A nanobody against a DUF4391 domain-containing protein

The site on this DUF4391 domain-containing protein mixes aliphatic and aromatic side chains with charged and polar ones, spread over helices, strands and loops. The chemical problem is to match that patchwork in both shape and polarity. All structures and binding outcomes here are computational predictions from a model, not experimental measurements.

Target sequence: MGFFEEYLVLPKSCIINARMPKKAFTDNPEFDLRKEEKSIIKEYIENIYLQYSLKPQLINIPKYEDEYIRYEEIEIIKIKITEQGKENKICDLIQKYIQYPMLIIIEFNELVKINAAIKKINKVEREKLSIEEMIYTDWINLNELTKKEKDFLRTLSINNVKTNNLFTVYEDFTNNVNSFNISKYKDVFEVKSVEDTINDIELLEKIKTIESEITTLRNNIKKESNIGAKVELNVKIKELQKKIEEIKNRLN

Starting nanobody: QVQLQESGGGLVEAGGSLRLSCLGSGLSISVIDMGWFRQAPGKEREFVASISWSGDSTNYADSVKGRFTISRDNAKNTVYLQMSSLKPEDTAVYYCAGSFLKDITVWGQGTQVTVSS

Structure prediction before any mutation:
């Protein structure tokens, strides 16, 4: 039983199974792709599939639109990559040019990465959506699932999300992905309200900023030859690690 | 892998009829917009006909209106182009296409239609 059948549990009526040729992106005049971006698509993507399309008529869940957001359909995309290293950039490109809410599943061997993007109606070009937020999981090994990973994947089932309209469906997808990412810094996986999850995400962004600073300092230690200067850099790292622990306590 | 396979092309006399078929293989056509395009030697590919995924909307190029009919049979995962009153000008390679996500298109390999005078 495949990943999509086991965890998403979508109706047969939503199955598309369309392979999208890479030339549909690289040669598309509507997509203003730079040379580097075309190269990423050509070299790092093995194939792109539209696995499912959640259309209101097919899933019996109404669309939603207001002044700011448009949820006409939700697309479930699978991308098989040739090697690790560019997967987040690949998600950025695909999310930018497809004008629907999307859940992207990146595959590399037994590993999967899940991506979502929160989009709003573009104020200038109202037929387009602009990305407000990009969300990625870390790699999940489907052959070695942890308890947290199993619990998280079960939350993506259509039977376990709010189905009032397609916005509530996608909002639960994004909230569950965010809750999983927050669980890396907590003892347990739990799904909180959207509001509480947003507050936790703000704390998580602070942690990520501090972690980036620590990485920079560790690289500087590698380049440093003076023992006293190395000690000073290590003291700074210890202070930053303490700040991270304080923030983690606020998440629990 | 995912393919659209055209069939039913061939040689036919002017005034005759021909039915093209486009089979989805691994691709569920019931949920995507489908169309037919054609390309004569030395010319650009041109639109012929389209049918919405629900079947509620069909469109035709002016050059084929009244002579060609597009239809779908979702149970057979197949789209058809019924061509009648064929003219030598209809000679071309006919391509099936599936369109989704607004501007992403998957193409078949094409089938030759030749109309003799």
């Amino acid at each position: 039983m495949g990943f999509f059948e086991e965890y998403l549990v979508l109706p047969k009526s939503c199955i598309i199974n369309a392979r999208m040729p890479k030339k549909a992106f690289t040669d598309n005049p509507e997509f203003d792709l730079r040379k580097e971006e075309k190269s990423i698509i050509k070299e790092y993507i093995e194939n792109i599939y539209l696995q499912y399309s959640l259309k209101p008529q097919l899933i019996n869940i109404p669309k939603y639109e207001d002044e700011y957001i448009r949820y006409e359909e939700i697309e479930i995309i699978k991308i098989k990559i040739t090697e690790q290293g560019k997967e987040n950039k690949i998600c950025d490109l695909i999310q930018k040019y497809i004008q629907y809410p999307m859940l992207i599943i990146i595959e590399f061997n037994e590993l999967v990465k899940i991506n979502a993007a929160i989009k709003k109606i573009n104020k200038v070009e109202r037929e387009k959506l602009s990305i407000e937020e990009m969300i990625y999981t870390d790699w999940i090994n489907l052959n070695e699932l942890t308890k947290k990973e199993k619990d998280f994947l079960r939350t993506l089932s259509i039977n376990n999300v709010k189905t009032n309209n397609l916005f509530t469906v996608y909002e639960d997808f994004t909230n569950n992905v965010n809750s999983f990412n927050i669980s890396k810094y907590k003892d347990v996986f739990e799904v909180k309200s959207v509001e509480d999850t947003i507050n936790d995400i703000e704390l998580l962004e602070k942690i990520k900023t501090i972690e980036s600073e620590i990485t920079t300092l560790r690289n500087n230690i590698k380049k440093e030859s003076n023992i006293g200067a190395k000690v000073e850099l290590n003291v700074k790292i210890k202070e930053l690690q303490k700040k991270i622990e304080e923030i983690k306590n606020r998440l629990n | 892998q995912v393919q659209l396979q055209e069939s039913g092309g061939g040689l036919v006399e002017a005034g005759g009829s021909l039915r093209l078929s486009c089979l989805g293989s691994g691709l569920s056509i019931s949920v995507i917009d489908m169309g037919w395009f054609r390309q004569a030697p030395g010319k650009e590919r041109e639109f012929v006909a389209s049918i919405s995924w629900s079947g509620d909307s069909t469109n035709y190029a002016d050059s084929v209106k009244g002579r060609f009919t597009i239809s779908r049979d979702n149970a057979k995962n197949t789209v058809y182009l019924q061509m009648s009153s064929l003219k030598p000008e209809d000679t071309a390679v006919y391509y099936c296409a599936g369109s989704f996500l607004k501007d992403i298109t998957v193409w078949g390999q094409g089938t030759q239609v030749t109309v003799s005078s």

Numbering runs sequentially along each chain and follows no antibody scheme. At the start, the binder's CDR1 loop places L27 against target A18 and V31 against target I16. In CDR2, W53 lies on target K55, Q57 and L58. CDR3 makes contact through residues F100 to I104, and through V106. Each candidate is made from the running best and compared with it.

1. What does I to Y at position 104 do? Result: The calculation strongly disfavors it. Binder I104 nestles among target M20, A24, F25, F31 and I98, all nonpolar. The tyrosine candidate cannot be placed reliably, so its contacts are unknown, but its hydroxyl may be hard to accommodate in such surroundings. The starting design remains the running best.

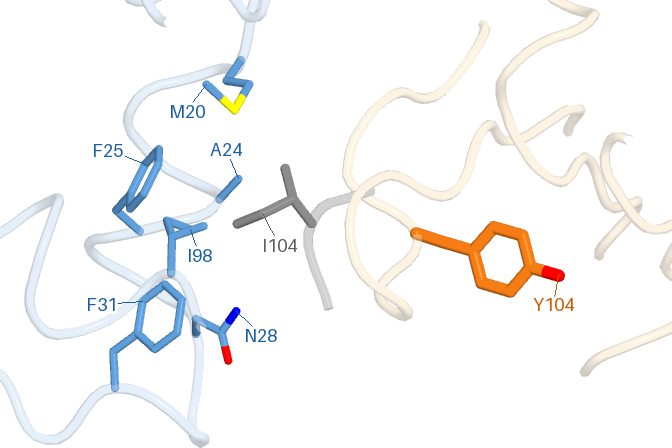
I to Y at position 104, laid onto the earlier pose, with the old side chain gray, the new one orange, and target residues including M20, F25 and F31 blue. Here and below, any dashes link polar atoms that lie close in one sampled model; the text goes by what most predictions agree on, which may be fewer bonds.

2. How does I to E at position 104 fare? Result: It is predicted to be highly damaging, and isoleucine stays. Again no trustworthy binding geometry emerges. Taking the place of isoleucine against target M20, F25 and F31 would probably strip water from the carboxylate without offering it a countercharge.

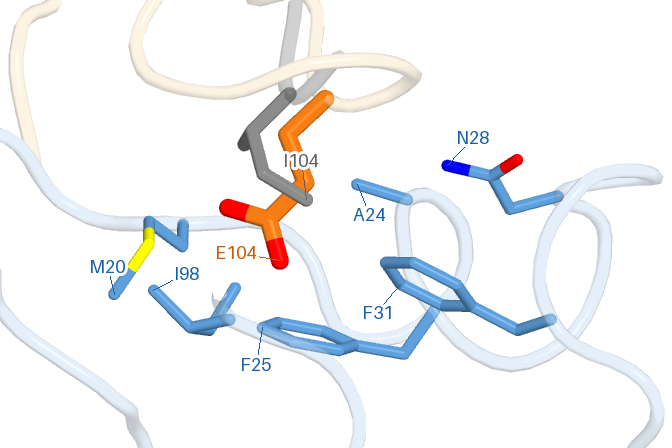
I to E at position 104, laid onto the earlier pose beside target M20, F25, F31 and I98.

3. What follows from G to R at position 26, in CDR1? Result: The mutation is predicted to be tolerated, with no clear gain, and is not kept. Glycine and arginine alike only graze target N17, so the long side chain apparently finds no partner. Binder framework residue Q3 gains packing and a hydrogen bond with target R19, to no evident benefit.

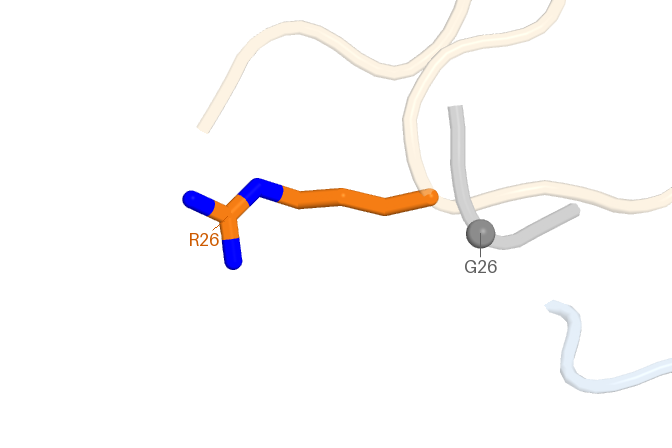
G to R at position 26, with no target residue near enough to draw.

4. What is the effect of L to H at position 101, in CDR3? Result: This candidate is heavily disfavored by the calculation and is dropped. Binder L101 fits against target L50, E75, I98 and Y100, whereas the histidine candidate has no dependable placement. A flat, polar ring seems a poor substitute for leucine in this mostly hydrophobic patch.

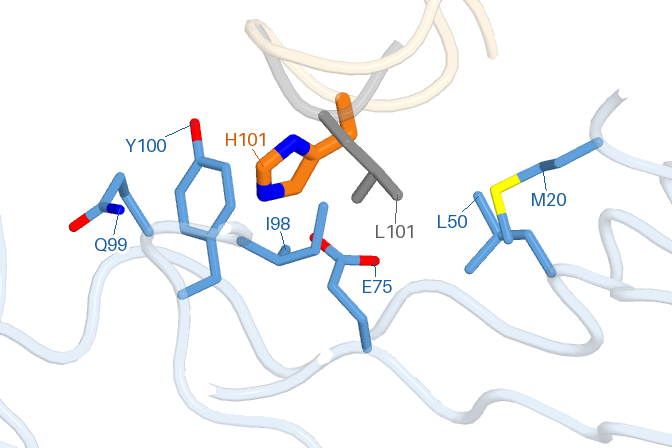
L to H at position 101, with target L50, E75, I98 and Y100.

5. What happens with V to P at position 31, in CDR1? Result: The calculation favors it, making it the running best. Proline rests on target I16 as valine does. Binder I32 now also reaches that residue, and binder Q3 lies against target R19 and hydrogen-bonds to its backbone, while binder I104 loses target I98. Proline restricts the backbone and may hold the loop in a shape that suits this surface.

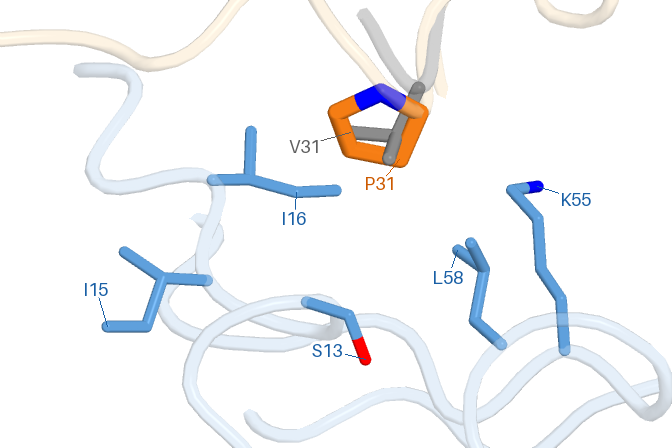
V to P at position 31, with target I15, I16, K55 and L58.

6. How does S to M at position 28, in CDR1, compare? Result: It is predicted to be advantageous and is carried forward. Both residues touch target I16 and share a backbone-to-backbone hydrogen bond with it. Methionine also reaches target I15, and binder L27 gains contact with target I16. Fuller coverage of these neighboring isoleucines is a plausible reason.

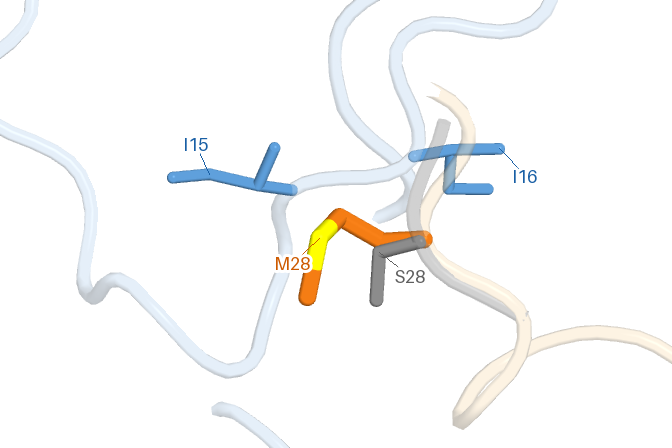
S to M at position 28, beside target I15 and I16.

7. What comes of combining M to N at position 28, S to G at position 30, S to T at position 54 and D to G at position 103? Result: The set is favored by the calculation and becomes the running best. Binder N28 keeps methionine's contacts and adds a hydrogen bond to the backbone of target I15. Position 30 has no lasting contact before or after, and binder T54 just brushes target Q57. Removing binder D103 gives up a hydrogen bond to target N28 but takes a negative charge away from target E30. Elsewhere, binder K102 gains a salt bridge to target E72, and binder I104 gains contact with target F25. Better polar pairing may explain the gain, though no single mutation can be credited.

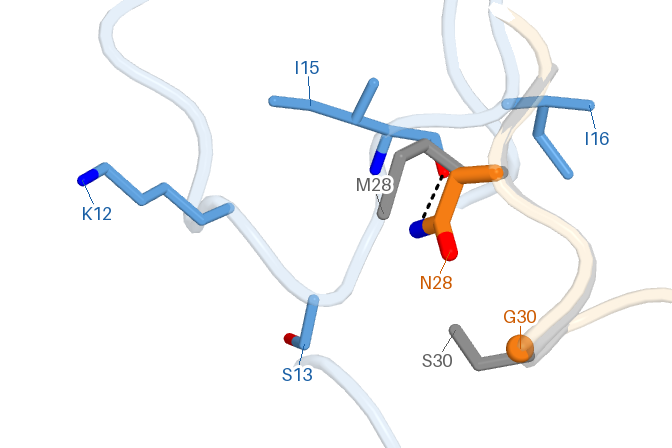
M to N at position 28 and S to G at position 30, with target K12, S13, I15 and I16.

8. What does I to W at position 32, in CDR1, bring? Result: The prediction is that it is severely damaging, so isoleucine stays. Binder I32 sits on target I16, but tryptophan meets target P21 instead, and the nanobody shifts. Binder Q1 and Q3 lose their hold on target R19, and new contacts with target P21, N28 and F31 evidently do not compensate. The indole is probably too bulky for the earlier arrangement.

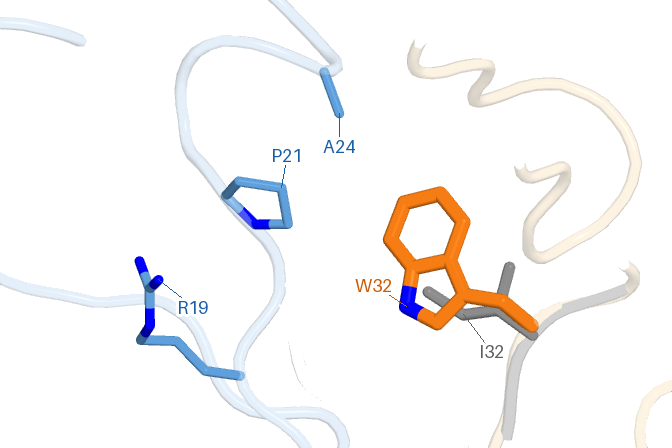
I to W at position 32, with the old binder laid onto the new pose near target R19, P21 and A24.

9. Does T to R at position 105, in CDR3, matter? Result: The calculation is indifferent to it, and the running best is unchanged. Either side chain makes only glancing contact with target P21, which suggests that this position contributes little to the interface.

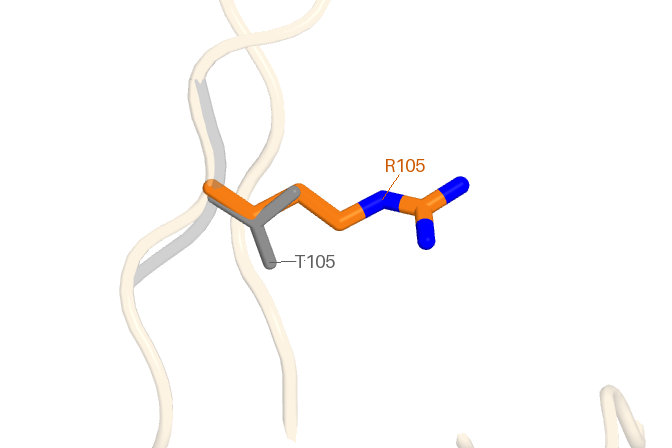
T to R at position 105, with no target residue within drawing range.

10. What about N to I at position 28? Result: It is disfavored by the calculation, and asparagine is retained. Isoleucine preserves the packing against target I15 and I16 and the backbone pairing with the latter, but its side chain cannot hydrogen-bond to the backbone of target I15. Binder K102 also comes near the like-charged target R70. These costs may outweigh the contacts gained by binder L101 with target M20 and by binder I104 with target F31.

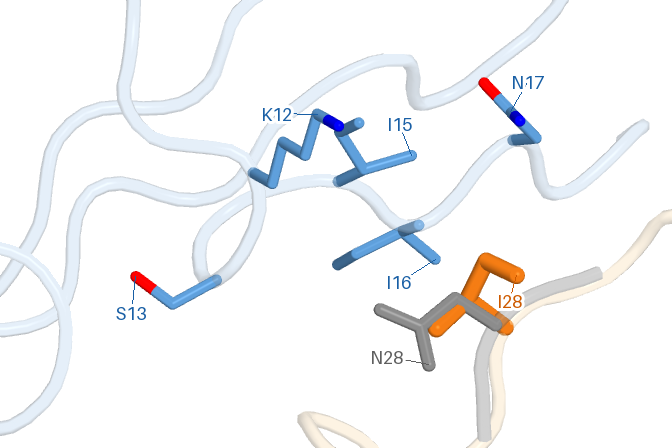
N to I at position 28, with target I15, I16 and N17.

11. How does L to K at position 101 turn out? Result: Lysine is predicted to be very damaging and is not adopted. It forms salt bridges with target E73 and E75, but gives up leucine's contacts with target L50 and I98 and approaches the positive target K55. Binder K102 loses target E72 and Y100, and binder F100 trades target M20 for I16. The new ion pairs apparently cannot repay the lost packing and the disturbance to neighbors.

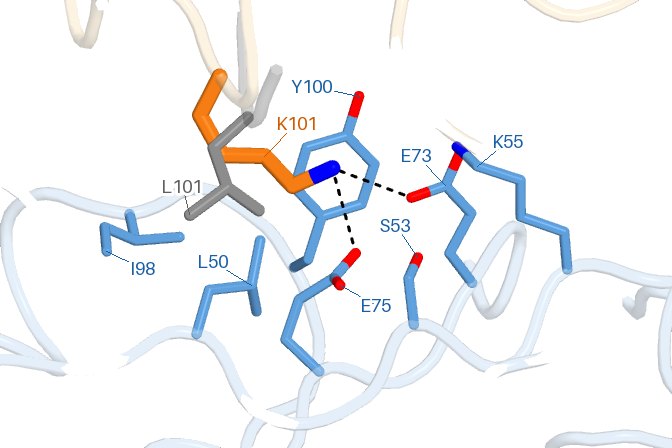
L to K at position 101, with target L50, K55, E73 and E75.

12. What is the joint effect of G to H at position 26, N to F at position 28, T to H at position 54 and L to S at position 101? Result: The calculation disfavors the set by a wide margin, and it is discarded. No reliable complex is predicted. Binder G26 and T54 have little contact to lose, whereas phenylalanine cannot make asparagine's hydrogen bond to target I15, and serine is probably too small and polar to cover target L50 and I98. Those losses are likely causes, but their shares cannot be separated.

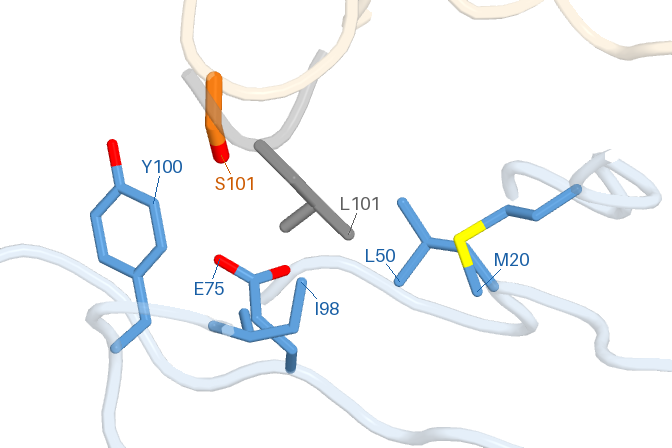
L to S at position 101, laid onto the earlier pose beside target L50, E75, I98 and Y100.

13. How do P to A at position 31, W to D at position 53, F to L at position 100 and I to F at position 104 act together? Result: They are predicted to be tolerated, about level with the running best, and are not kept. Binder A31 replaces proline's packing on target I16 and K55 with a backbone hydrogen bond to that lysine. Binder D53 loses tryptophan's contact with target L58 but forms a salt bridge with target K55 and a hydrogen bond to target Q57. Binder L100 keeps target A18 while losing M20 and L50, and binder F104 adds target F31 and I98. The salt bridge from binder K102 disappears. Gains and losses may cancel, so no mutation is shown to be neutral alone.

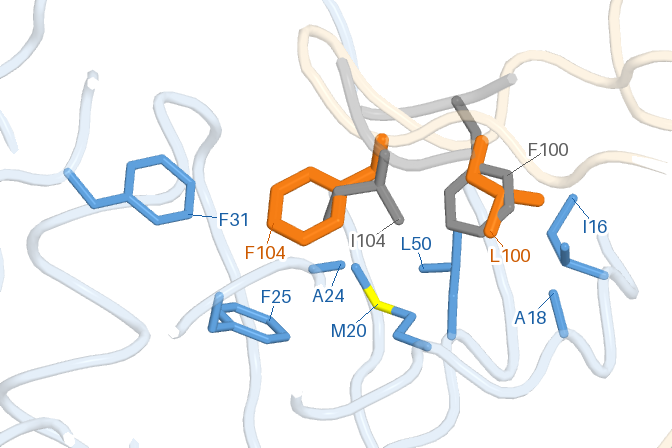
I to F at position 104 and F to L at position 100, with target A18, M20, F25, F31 and L50.

14. Where does L to R at position 101 lead? Result: Arginine is sharply disfavored by the calculation, and leucine stays. It pairs with target E73 and still touches target Y100, but no longer packs against target L50, E75 or I98. Binder K102 loses target E72 and Y100, and binder I104 loses target A24. As with lysine, a salt bridge seems a poor exchange for a close hydrophobic fit.

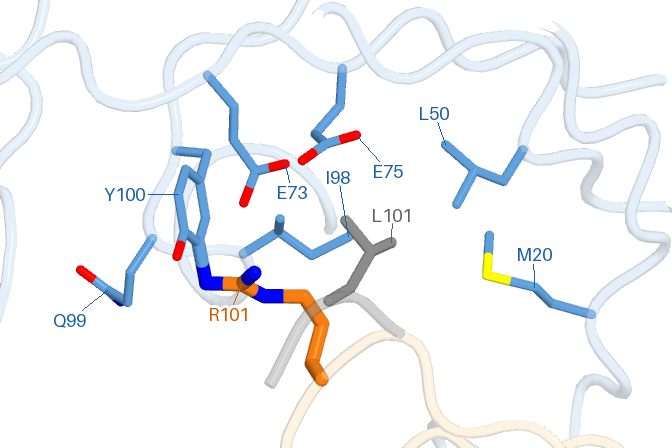
L to R at position 101, with target L50, E73, I98 and Y100.

15. What happens when L to V at position 27, F to Y at position 100, L to P at position 101 and I to V at position 104 are combined? Result: The combination is predicted to be highly damaging and is set aside. Binder V27 adds target N17, but CDR3 gives up packing: position 100 loses target M20 and L50, position 101 loses target L50, and position 104 loses target A24. The salt bridge to target E72 also goes. Thinner hydrophobic coverage may be responsible, despite new contacts with target A18, P21 and N28, though no mutation is isolated.

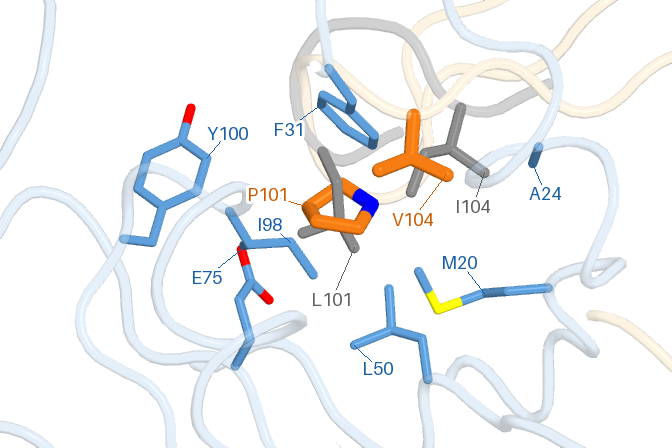
L to P at position 101 and I to V at position 104, with target M20, A24, L50 and I98.

16. What does K to R at position 102 change? Result: It is predicted to be tolerated without clear advantage, so lysine stays. Arginine preserves the salt bridge to target E72 and the packing against target Y100, and adds a hydrogen bond to that tyrosine. Either long, positive side chain appears able to fill this role.

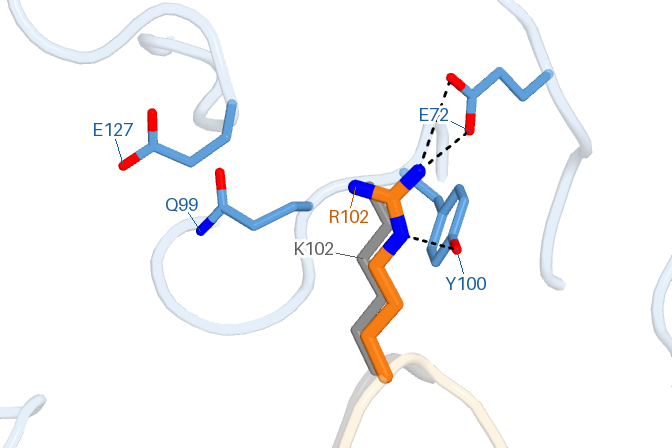
K to R at position 102, with target E72, Q99, Y100 and E127.

The best design overall is candidate 7, which the calculation strongly favors over the start and whose interface is predicted with confidence. It carries S to N at position 28, S to G at position 30, V to P at position 31, S to T at position 54 and D to G at position 103.

Final nanobody: QVQLQESGGGLVEAGGSLRLSCLGSGLNIGPIDMGWFRQAPGKEREFVASISWTGDSTNYADSVKGRFTISRDNAKNTVYLQMSSLKPEDTAVYYCAGSFLKGITVWGQGTQVTVSS

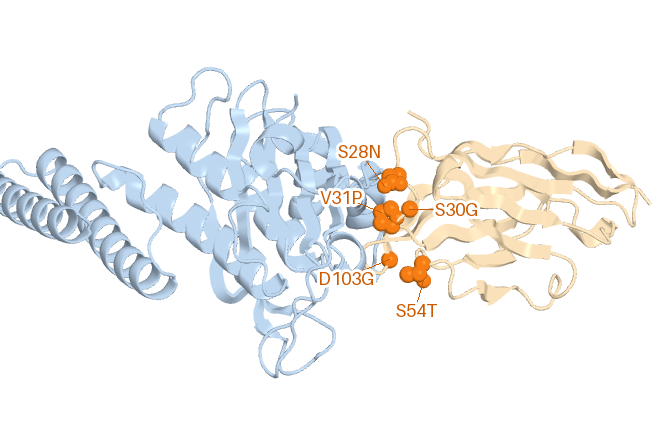
The final complex, with the target pale blue, the binder pale orange and the side chains that differ from the start as orange spheres.

Against this target, the predictions favor a hydrophobic core of contacts from CDR3. Binder F100 covers target A18, M20 and L50, binder L101 fits against target L50, E75, I98 and Y100, and binder I104 covers target M20, A24 and F25. Leucine is preferred to every replacement tried at position 101, although serine and proline appear only in combinations. Position 104 seems to need a sizable nonpolar side chain, with phenylalanine tolerated in one combination. Between them, lysine or arginine at position 102 pairs with target E72.

In CDR1, the predictions favor proline at position 31 and asparagine at position 28, where it can hydrogen-bond to the target backbone. These join binder L27 and I32 around target I16. Binder W53 covers target K55, Q57 and L58, though a polar alternative is tolerated alongside other mutations, and framework residues Q1 and Q3 hold target R19.

The predictions argue against histidine or a positive charge at position 101, even one that forms salt bridges, against tyrosine or glutamate at position 104, and against tryptophan's bulk at position 32. Arginine at the peripheral positions 26 and 105 brings no predicted benefit.